# Tuning a helical minibinder against a Flavobacteriales phage protein

The target is a phage protein from Flavobacteriales, possibly a single domain of it. Its binding site is largely helical, a stretch of leucines, isoleucines and alanines interspersed with charged side chains.

Target sequence: MARNKIEDLKNHLFAQLERLNDETISEEQMRSEIEKSKAIEGIAKQIIETERVTIDKAALMLKAVNDGFINNNIGCSVSNILGIEQKS

The binder has 90 residues in three helices.

Starting sequence: NKIRKERILIILYIAKPLSQIKKPSLLEEALSSGSGASALKKMDKIEKKFAKIEKKIDKILEKAKKVDDDDEEELEELEELAEAAVEAVA

Computed backbone of the complex, before any changes:
């Protein structure tokens, strides 16, 4: 599921941040870690932006139900948004 | 030290998306643990918390972009700020 990929990505990002904060590594190693981090950051931003849009949709649906604009089947509608199921 | 400034910048570029990742997992917990009204309150609280963290990271990034890579005192302060930002998103 996309959520498991996000948690794995989060763990990789934290591990990379720890390496970048390590002052004991050489300049050569630090340069290598920086280049690796640039690639990871670009990929991470795209994945996170996609997931953020999905979560924002779920929040908007919940607000609409709570405000009385939409009733019934809120669990089904939110599950579709969170599960990233594309049904017409 | 060009590498030192570049390290600080990339740390902040990674910390920013990390502040955004917390939203999805916390929203799932809110949706599974409460009523519709309770879930909305928890989601709003979570969004406000991470929005504050994201704004702090943006401020540090703007400062880091302007600091000379030869100014070791400013770089050291930025490293401390970046480390604090990482702690905030953990």

All structures and effects on binding here are computed rather than measured. Each step makes replacements in the parent, the best binder so far, and is compared with it.

## Step 1: I10P, L40I and E79D

Binder Ile10 rests against target Leu20, Ser37 and Lys38, and binder Leu40 against target Leu62 and Lys63. Binder Glu79 has no lasting contact. What happens when all three are replaced?

Prediction: The modelled interface deteriorates, and the parent stays. The variant cannot be placed reliably on the target. Proline may disrupt the first helix, though its effect is not isolated.

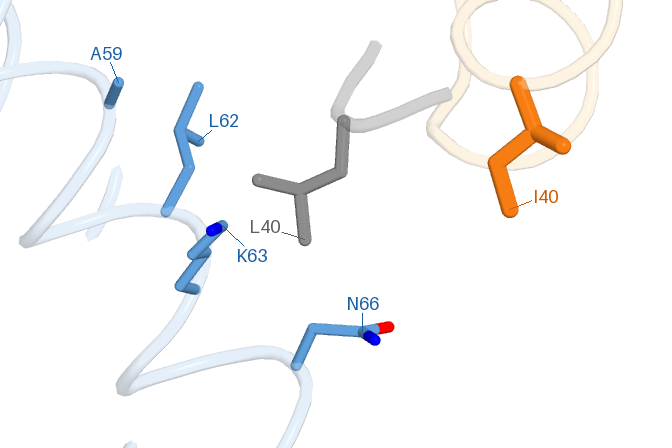
L40I, with the variant overlaid on the parent's pose, shows the old side chain in gray, the new in orange, and target Ala59, Leu62, Lys63 and Asn66 in blue. In every panel, a dashed line is a polar contact in that particular model; the text counts only contacts that most of the models share.

## Step 2: P17L

Pro17, in the binder's first helix, only grazes target Ile48. How does leucine compare?

Prediction: Computed binding goes up, and P17L is carried forward. The leucine reaches target Leu13, Glu41, Ala44 and Ile48. It probably fills space that proline left empty, and it supplies the backbone NH that a regular helix needs.

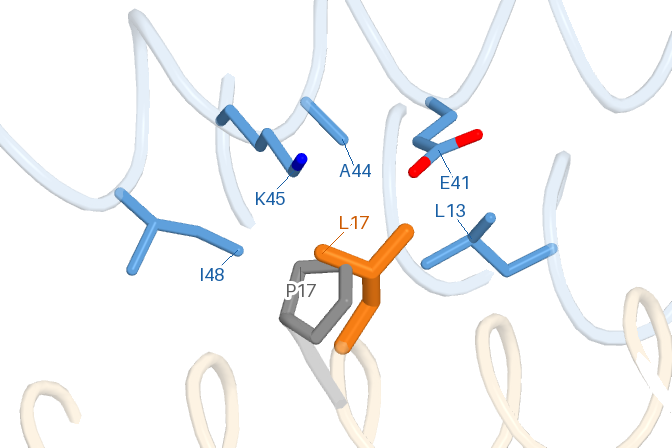
P17L is shown among target Leu13, Glu41, Ala44, Lys45 and Ile48.

## Step 3: E87A

Glu87, in the binder's third helix, makes no consistent contact with the target. Does removing its charge matter?

Prediction: The score is essentially level, so the parent stays. Alanine finds no partner either, and binder Leu17 loses contact with target Glu41 at no evident cost.

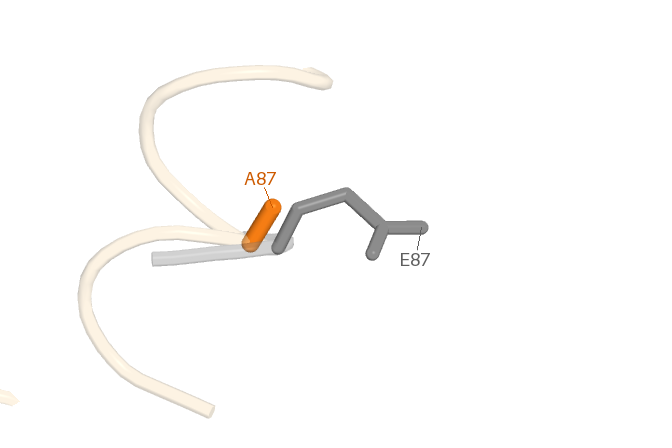
E87A is shown with no target residue near enough to draw.

## Step 4: I11E, M43I and E47Y

Binder Ile11 lies against target Leu17 and Leu20. In the binder's second helix, Met43 touches target Ala59, and Glu47 sits near the similarly charged target Asp56. How does this combination fare?

Prediction: The variant is inferior by the score and is dropped. Glu11 meets the same leucines, Ile43 only skims target Ala59 and Leu62, and Tyr47 has no steady partner. Binder Arg7 loses its hydrogen bond to target Asn21. A carboxylate against hydrocarbon, together with looser packing, plausibly outweighs any relief of repulsion.

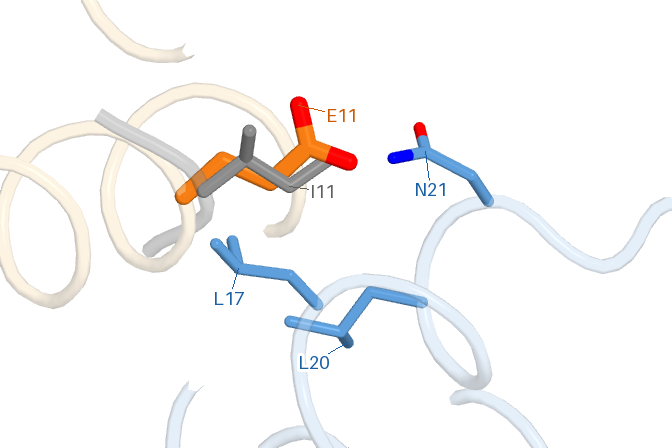
I11E is shown beside target Leu17, Leu20 and Asn21.

## Step 5: E6Q and S32A

In the binder's first helix, Glu6 brushes target Ile34 and Ser32 brushes target Ile84. What follows from removing a charge and a hydroxyl?

Prediction: Computed binding holds about steady, and neither replacement is kept. Both contacts remain glancing, which may be why the chemistry matters little.

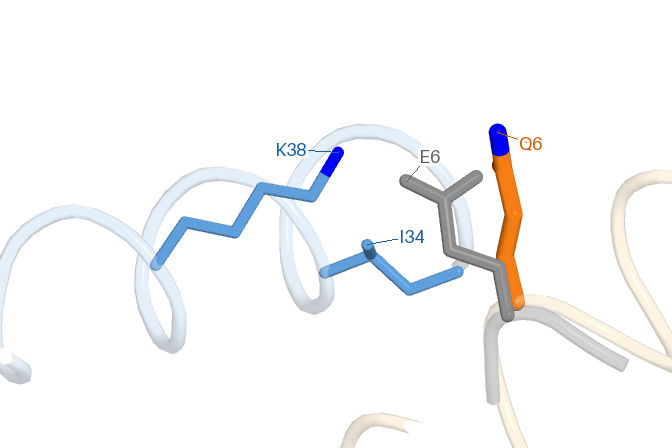
E6Q is shown near target Ile34 and Lys38.

## Step 6: R7K, L18F and G36L

Binder Arg7 touches target Leu20 and Met30, hydrogen bonding to the Leu20 backbone and to target Asn21. Binder Leu18 contacts target Lys10, Leu13 and Phe14, while binder Gly36 just reaches target Leu62 and Asn66. What do a different base and two larger side chains do?

Prediction: Computed binding goes down sharply, and the parent stays. Lys7 retains only target Met30, losing both hydrogen bonds. Phe18 adds target Leu17, and Leu36 presses against target Leu62, Val65 and Asn66. Losing arginine's multiple hydrogen bond donors is a likely cost, although the added bulk could also strain the fit.

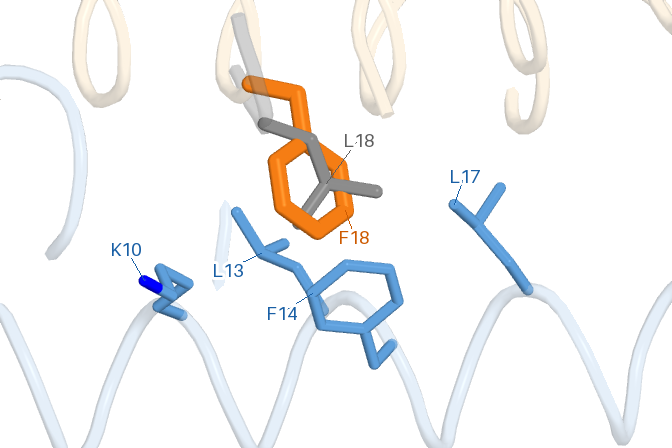
L18F is shown with target Lys10, Leu13, Phe14 and Leu17.

## Step 7: E6W, L31I and L40M

Binder Glu6 grazes target Ile34. Binder Leu31 sits on target Leu62 and Leu82, and binder Leu40 on target Leu62, Lys63 and Asn66. How do a large ring and two hydrophobic exchanges fare?

Prediction: The variant is far inferior by the score and is discarded. With no dependable bound arrangement, contacts cannot explain why. Tryptophan's bulk or isoleucine's branching close to the helix backbone might be responsible.

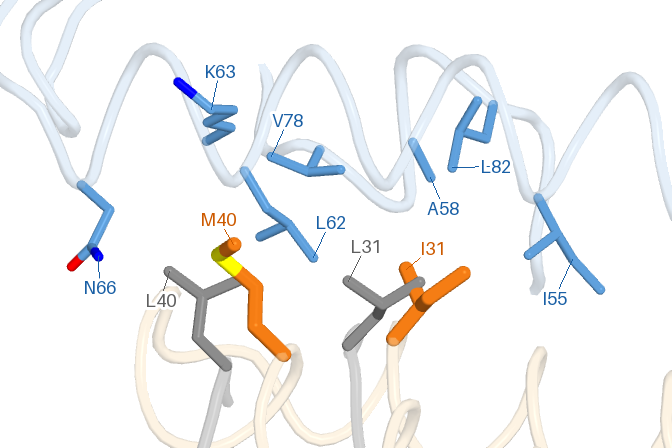
L31I and L40M are shown with target residues including Ile55, Leu62, Lys63 and Leu82.

## Step 8: Y13H and E28K

Binder Tyr13 leans on target Glu41 and hydrogen bonds to it and to target Lys45. Binder Glu28 touches target Ile84 and lies near target Glu51. What comes of a smaller ring and a reversed charge?

Prediction: The modelled interface improves, and both replacements are kept. His13 still touches Glu41 but lacks the hydrogen bonds. Lys28 forms a salt bridge with Glu51 and lies along target Ile55 and Leu82. Turning repulsion into attraction is a plausible cause, though neither replacement is tested alone.

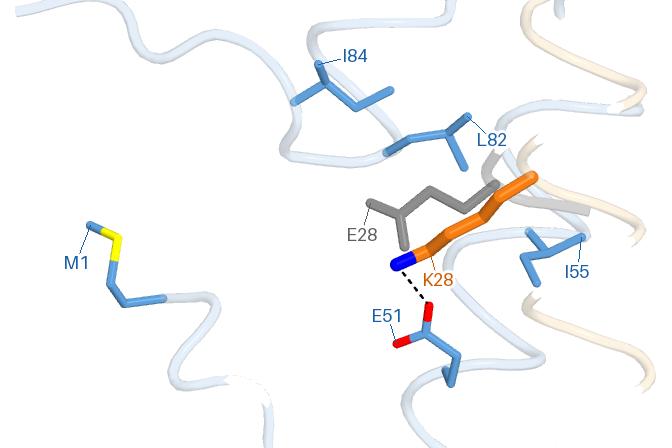
E28K is shown with target Met1, Glu51, Ile55, Leu82 and Ile84.

## Step 9: L26Q

Leu26, in the binder's first helix, has no regular partner on the target. What does a polar glutamine do here?

Prediction: Computed binding goes down, so leucine stays. Gln26 makes no steady contact either. Elsewhere, binder Ile21 gains target Leu13, but binder Arg7 loses its bond to target Asn21 and binder Leu40 loses target Asn66. The effect seems indirect, perhaps through the binder's own packing.

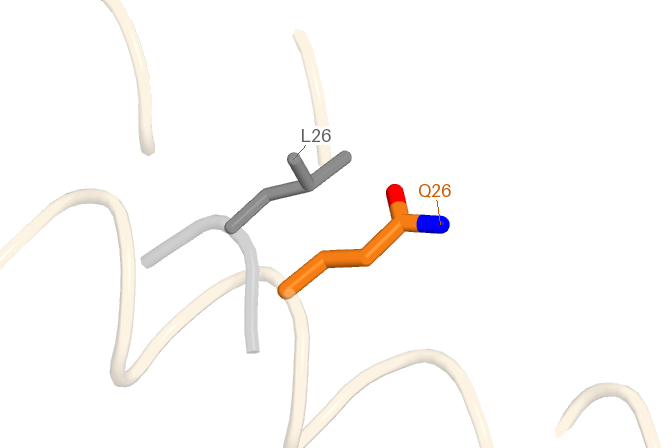
L26Q is shown without target residues, as none lies close enough.

## Step 10: I10A, K23E and E72D

Binder Ile10 contacts target Leu20, Ser37 and Lys38, whereas binder Lys23 and Glu72 have no persistent contacts. What is the effect of shortening two side chains and reversing the charge at 23?

Prediction: The variant is superior by the score and becomes the parent. Ala10 keeps only Leu20, Glu23 forms a salt bridge with target Lys10, and Asp72 remains unengaged. Binder Lys22 now touches target Arg52 and Ile55 and pairs with target Asp56, although binder Lys28 loses its salt bridge and two packing contacts disappear elsewhere. The new charge pairs or reduced bulk at 10 may help, but the credit cannot be divided.

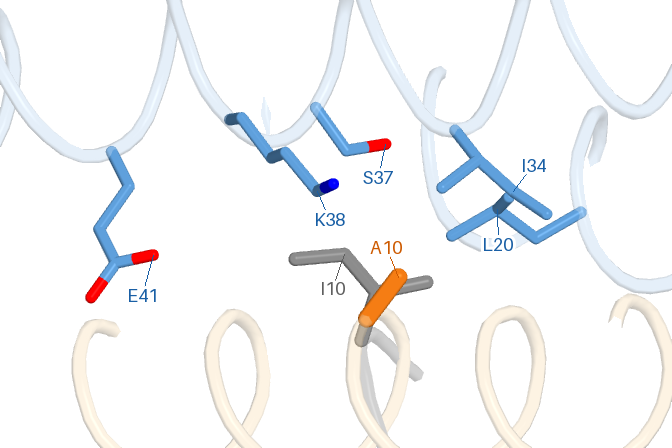
I10A is shown with target Leu20, Ile34, Ser37, Lys38 and Glu41.

## Step 11: L40I

Leu40, in the binder's second helix, touches target Leu62 and Lys63. What does isoleucine do on its own?

Prediction: The modelled interface is comparable, and leucine is retained. Ile40 meets the same two residues, suggesting that either shape fits. This points toward the other replacements in step 1, probably the proline, although the parent has since changed.

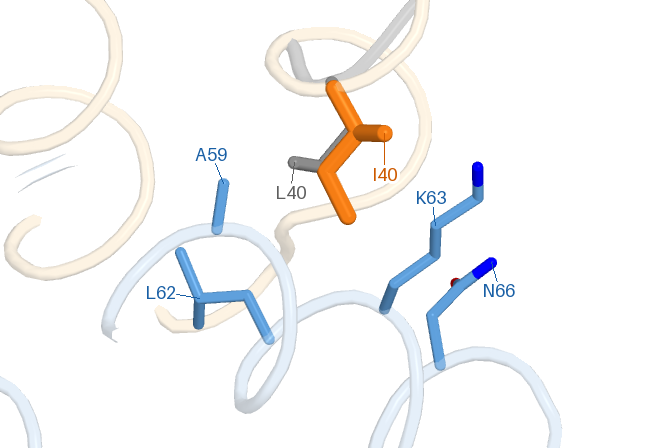
L40I is shown beside target Ala59, Leu62, Lys63 and Asn66.

## Step 12: E23Y

Binder Glu23 forms a salt bridge with target Lys10. How does an uncharged aromatic ring compare?

Prediction: The score scarcely moves, and Glu23 stays. Tyr23 lies against target Glu51 and Ile55 instead. Binder Lys22 loses its contacts, while binder Gln20 and Ile21 regain target Ile48 and Leu9, respectively. New packing may offset the lost charge pairs.

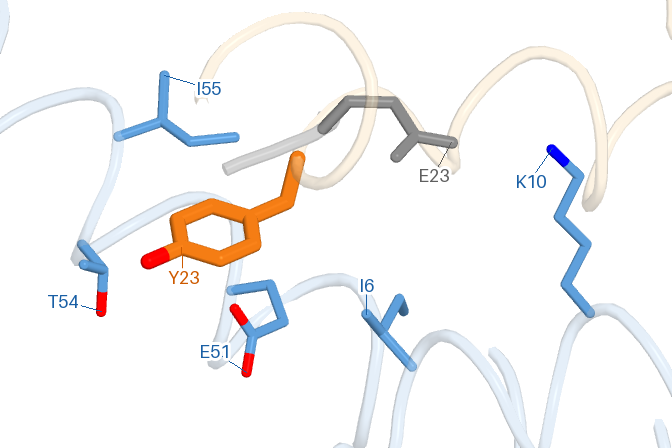
E23Y is shown with target Ile6, Lys10, Glu51, Thr54 and Ile55.

## Step 13: H13Y and L17P

Binder His13 touches target Glu41, and binder Leu17 sits among target Leu13, Glu41, Ala44, Lys45 and Ile48. What happens when both return to their starting identities?

Prediction: The modelled interface deteriorates, and the parent stays. Tyr13 touches Glu41 without its earlier hydrogen bonds, and Pro17 reaches only target Leu13 and Ala44. Given step 2, losing the leucine is the likelier cause.

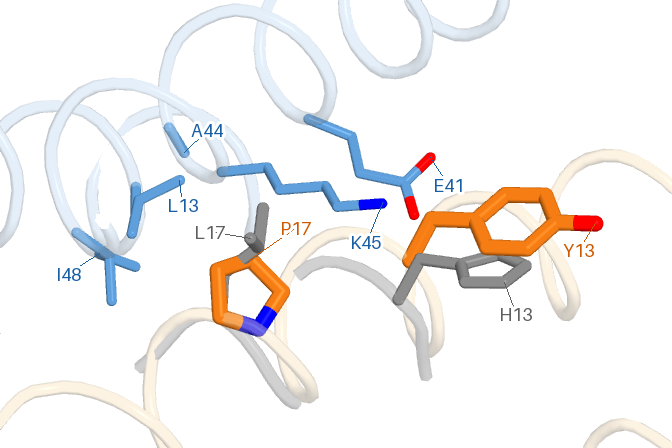
L17P and H13Y are shown with target Leu13, Glu41, Ala44, Lys45 and Ile48.

## Step 14: P24L

Pro24, in the binder's first helix, rests on target Ile55. What does leucine change?

Prediction: Computed binding goes up, and P24L is kept. Leu24 spans target Ile48, Glu51, Arg52 and Ile55. Binder Glu23 pairs with target Arg52, and binder Gln20 and Ile21 gain packing, while binder Lys22 disengages. As at position 17, leucine probably covers more nonpolar surface and suits the helix better.

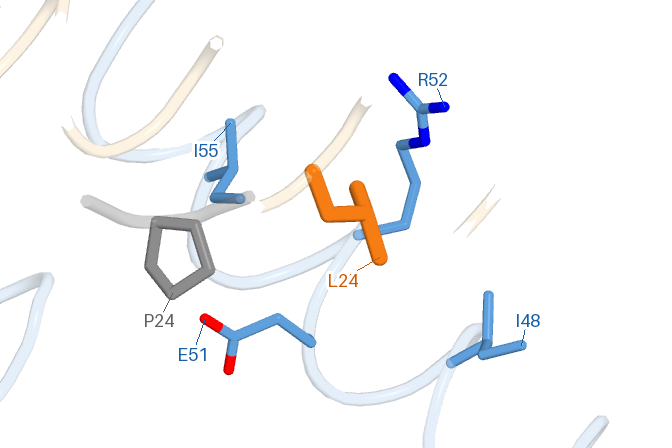
P24L is shown with target Ile48, Glu51, Arg52 and Ile55, with the old binder overlaid on the new pose.

## Step 15: L18I, L27E and L40F

Binder Leu18 contacts target Lys10, Leu13 and Phe14. Binder Leu27 touches target Ile55, and binder Leu40 meets target Leu62, Lys63 and Asn66. How does replacing these three leucines turn out?

Prediction: Computed binding is about the same, so the parent stays. Ile18 trades target Lys10 for target Leu17, and Phe40 loses Asn66. Glu27 forms a salt bridge with target Arg52 but approaches the negative target Asp56. Binder Met43 and Ala90 also lose contacts. Gains and losses may cancel.

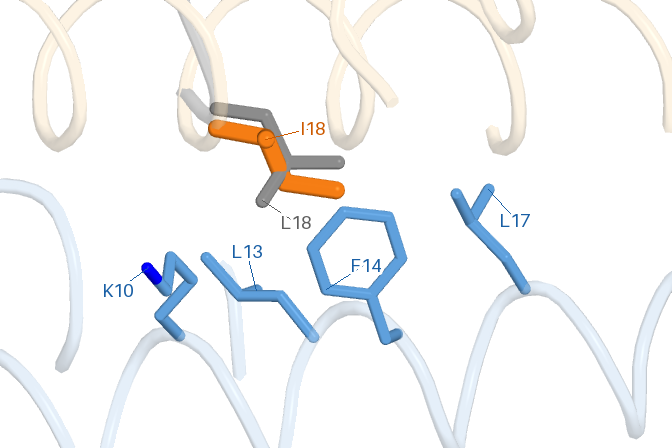
L18I is shown beside target Lys10, Leu13, Phe14 and Leu17.

## Step 16: A37S

Ala37, in the binder's second helix, hydrogen bonds through its backbone to target Asn66. Does adding a hydroxyl matter?

Prediction: The score is roughly unchanged, and alanine stays. Ser37 only brushes Asn66, suggesting that this hydrogen bond contributes little.

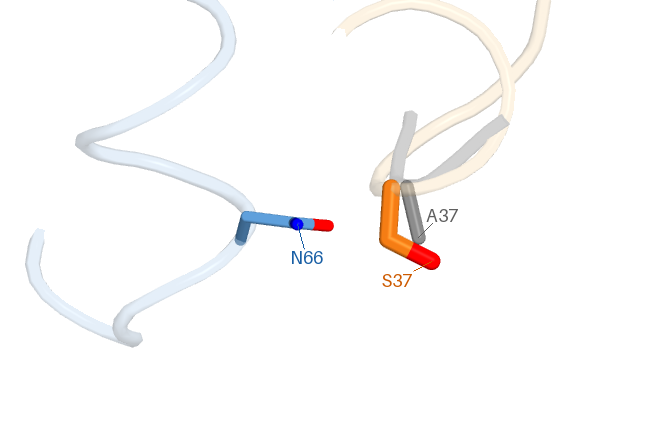
A37S is shown next to target Asn66.

## The final design and what the target favors

The best design comes from step 14 and carries I10A, Y13H, P17L, K23E, P24L, E28K and E72D. It is far superior to the start by the score, and its interface is predicted with confidence.

Final sequence: NKIRKERILAILHIAKLLSQIKELSLLKEALSSGSGASALKKMDKIEKKFAKIEKKIDKILEKAKKVDDDDDEELEELEELAEAAVEAVA

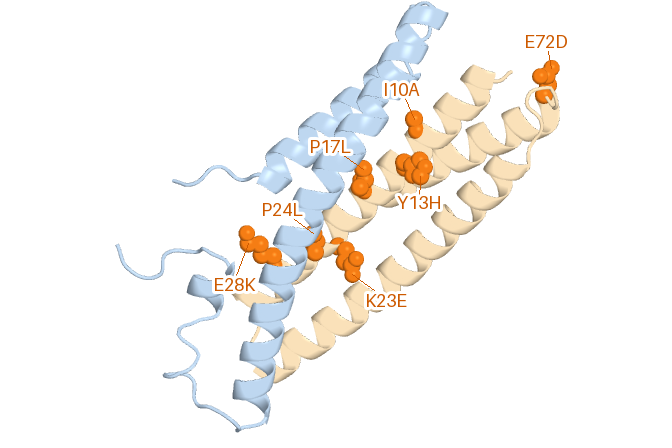
The final complex is shown with the target in pale blue, the binder in pale orange and the side chains that differ from the start as orange spheres.

The predictions favor a long hydrophobic face on the binder's first helix. Binder Ile11, Ile14, Leu18 and Ile21 cover the target helix bearing Leu13, Leu17 and Leu20, while binder Leu27 and Leu31 extend toward target Ile55 and Leu62. The clearest gains come from leucine in place of proline at binder positions 17 and 24, both beside target Ile48. On the binder's second helix, Met43 and Leu40 add packing, and isoleucine serves about equally at 40.

Around this face, the favored binder has Arg7 hydrogen bonding to target Leu20 and Asn21, Lys28 opposite target Glu51, and a small Ala10, although the evidence for each comes from combined replacements. Binder position 23 accepts glutamate or tyrosine.

The predictions argue against proline along the contact helix and, less certainly, against an acid at binder position 11 or lysine at 7. They also favor keeping binder Leu26, a reminder that a residue can matter without steadily touching the target.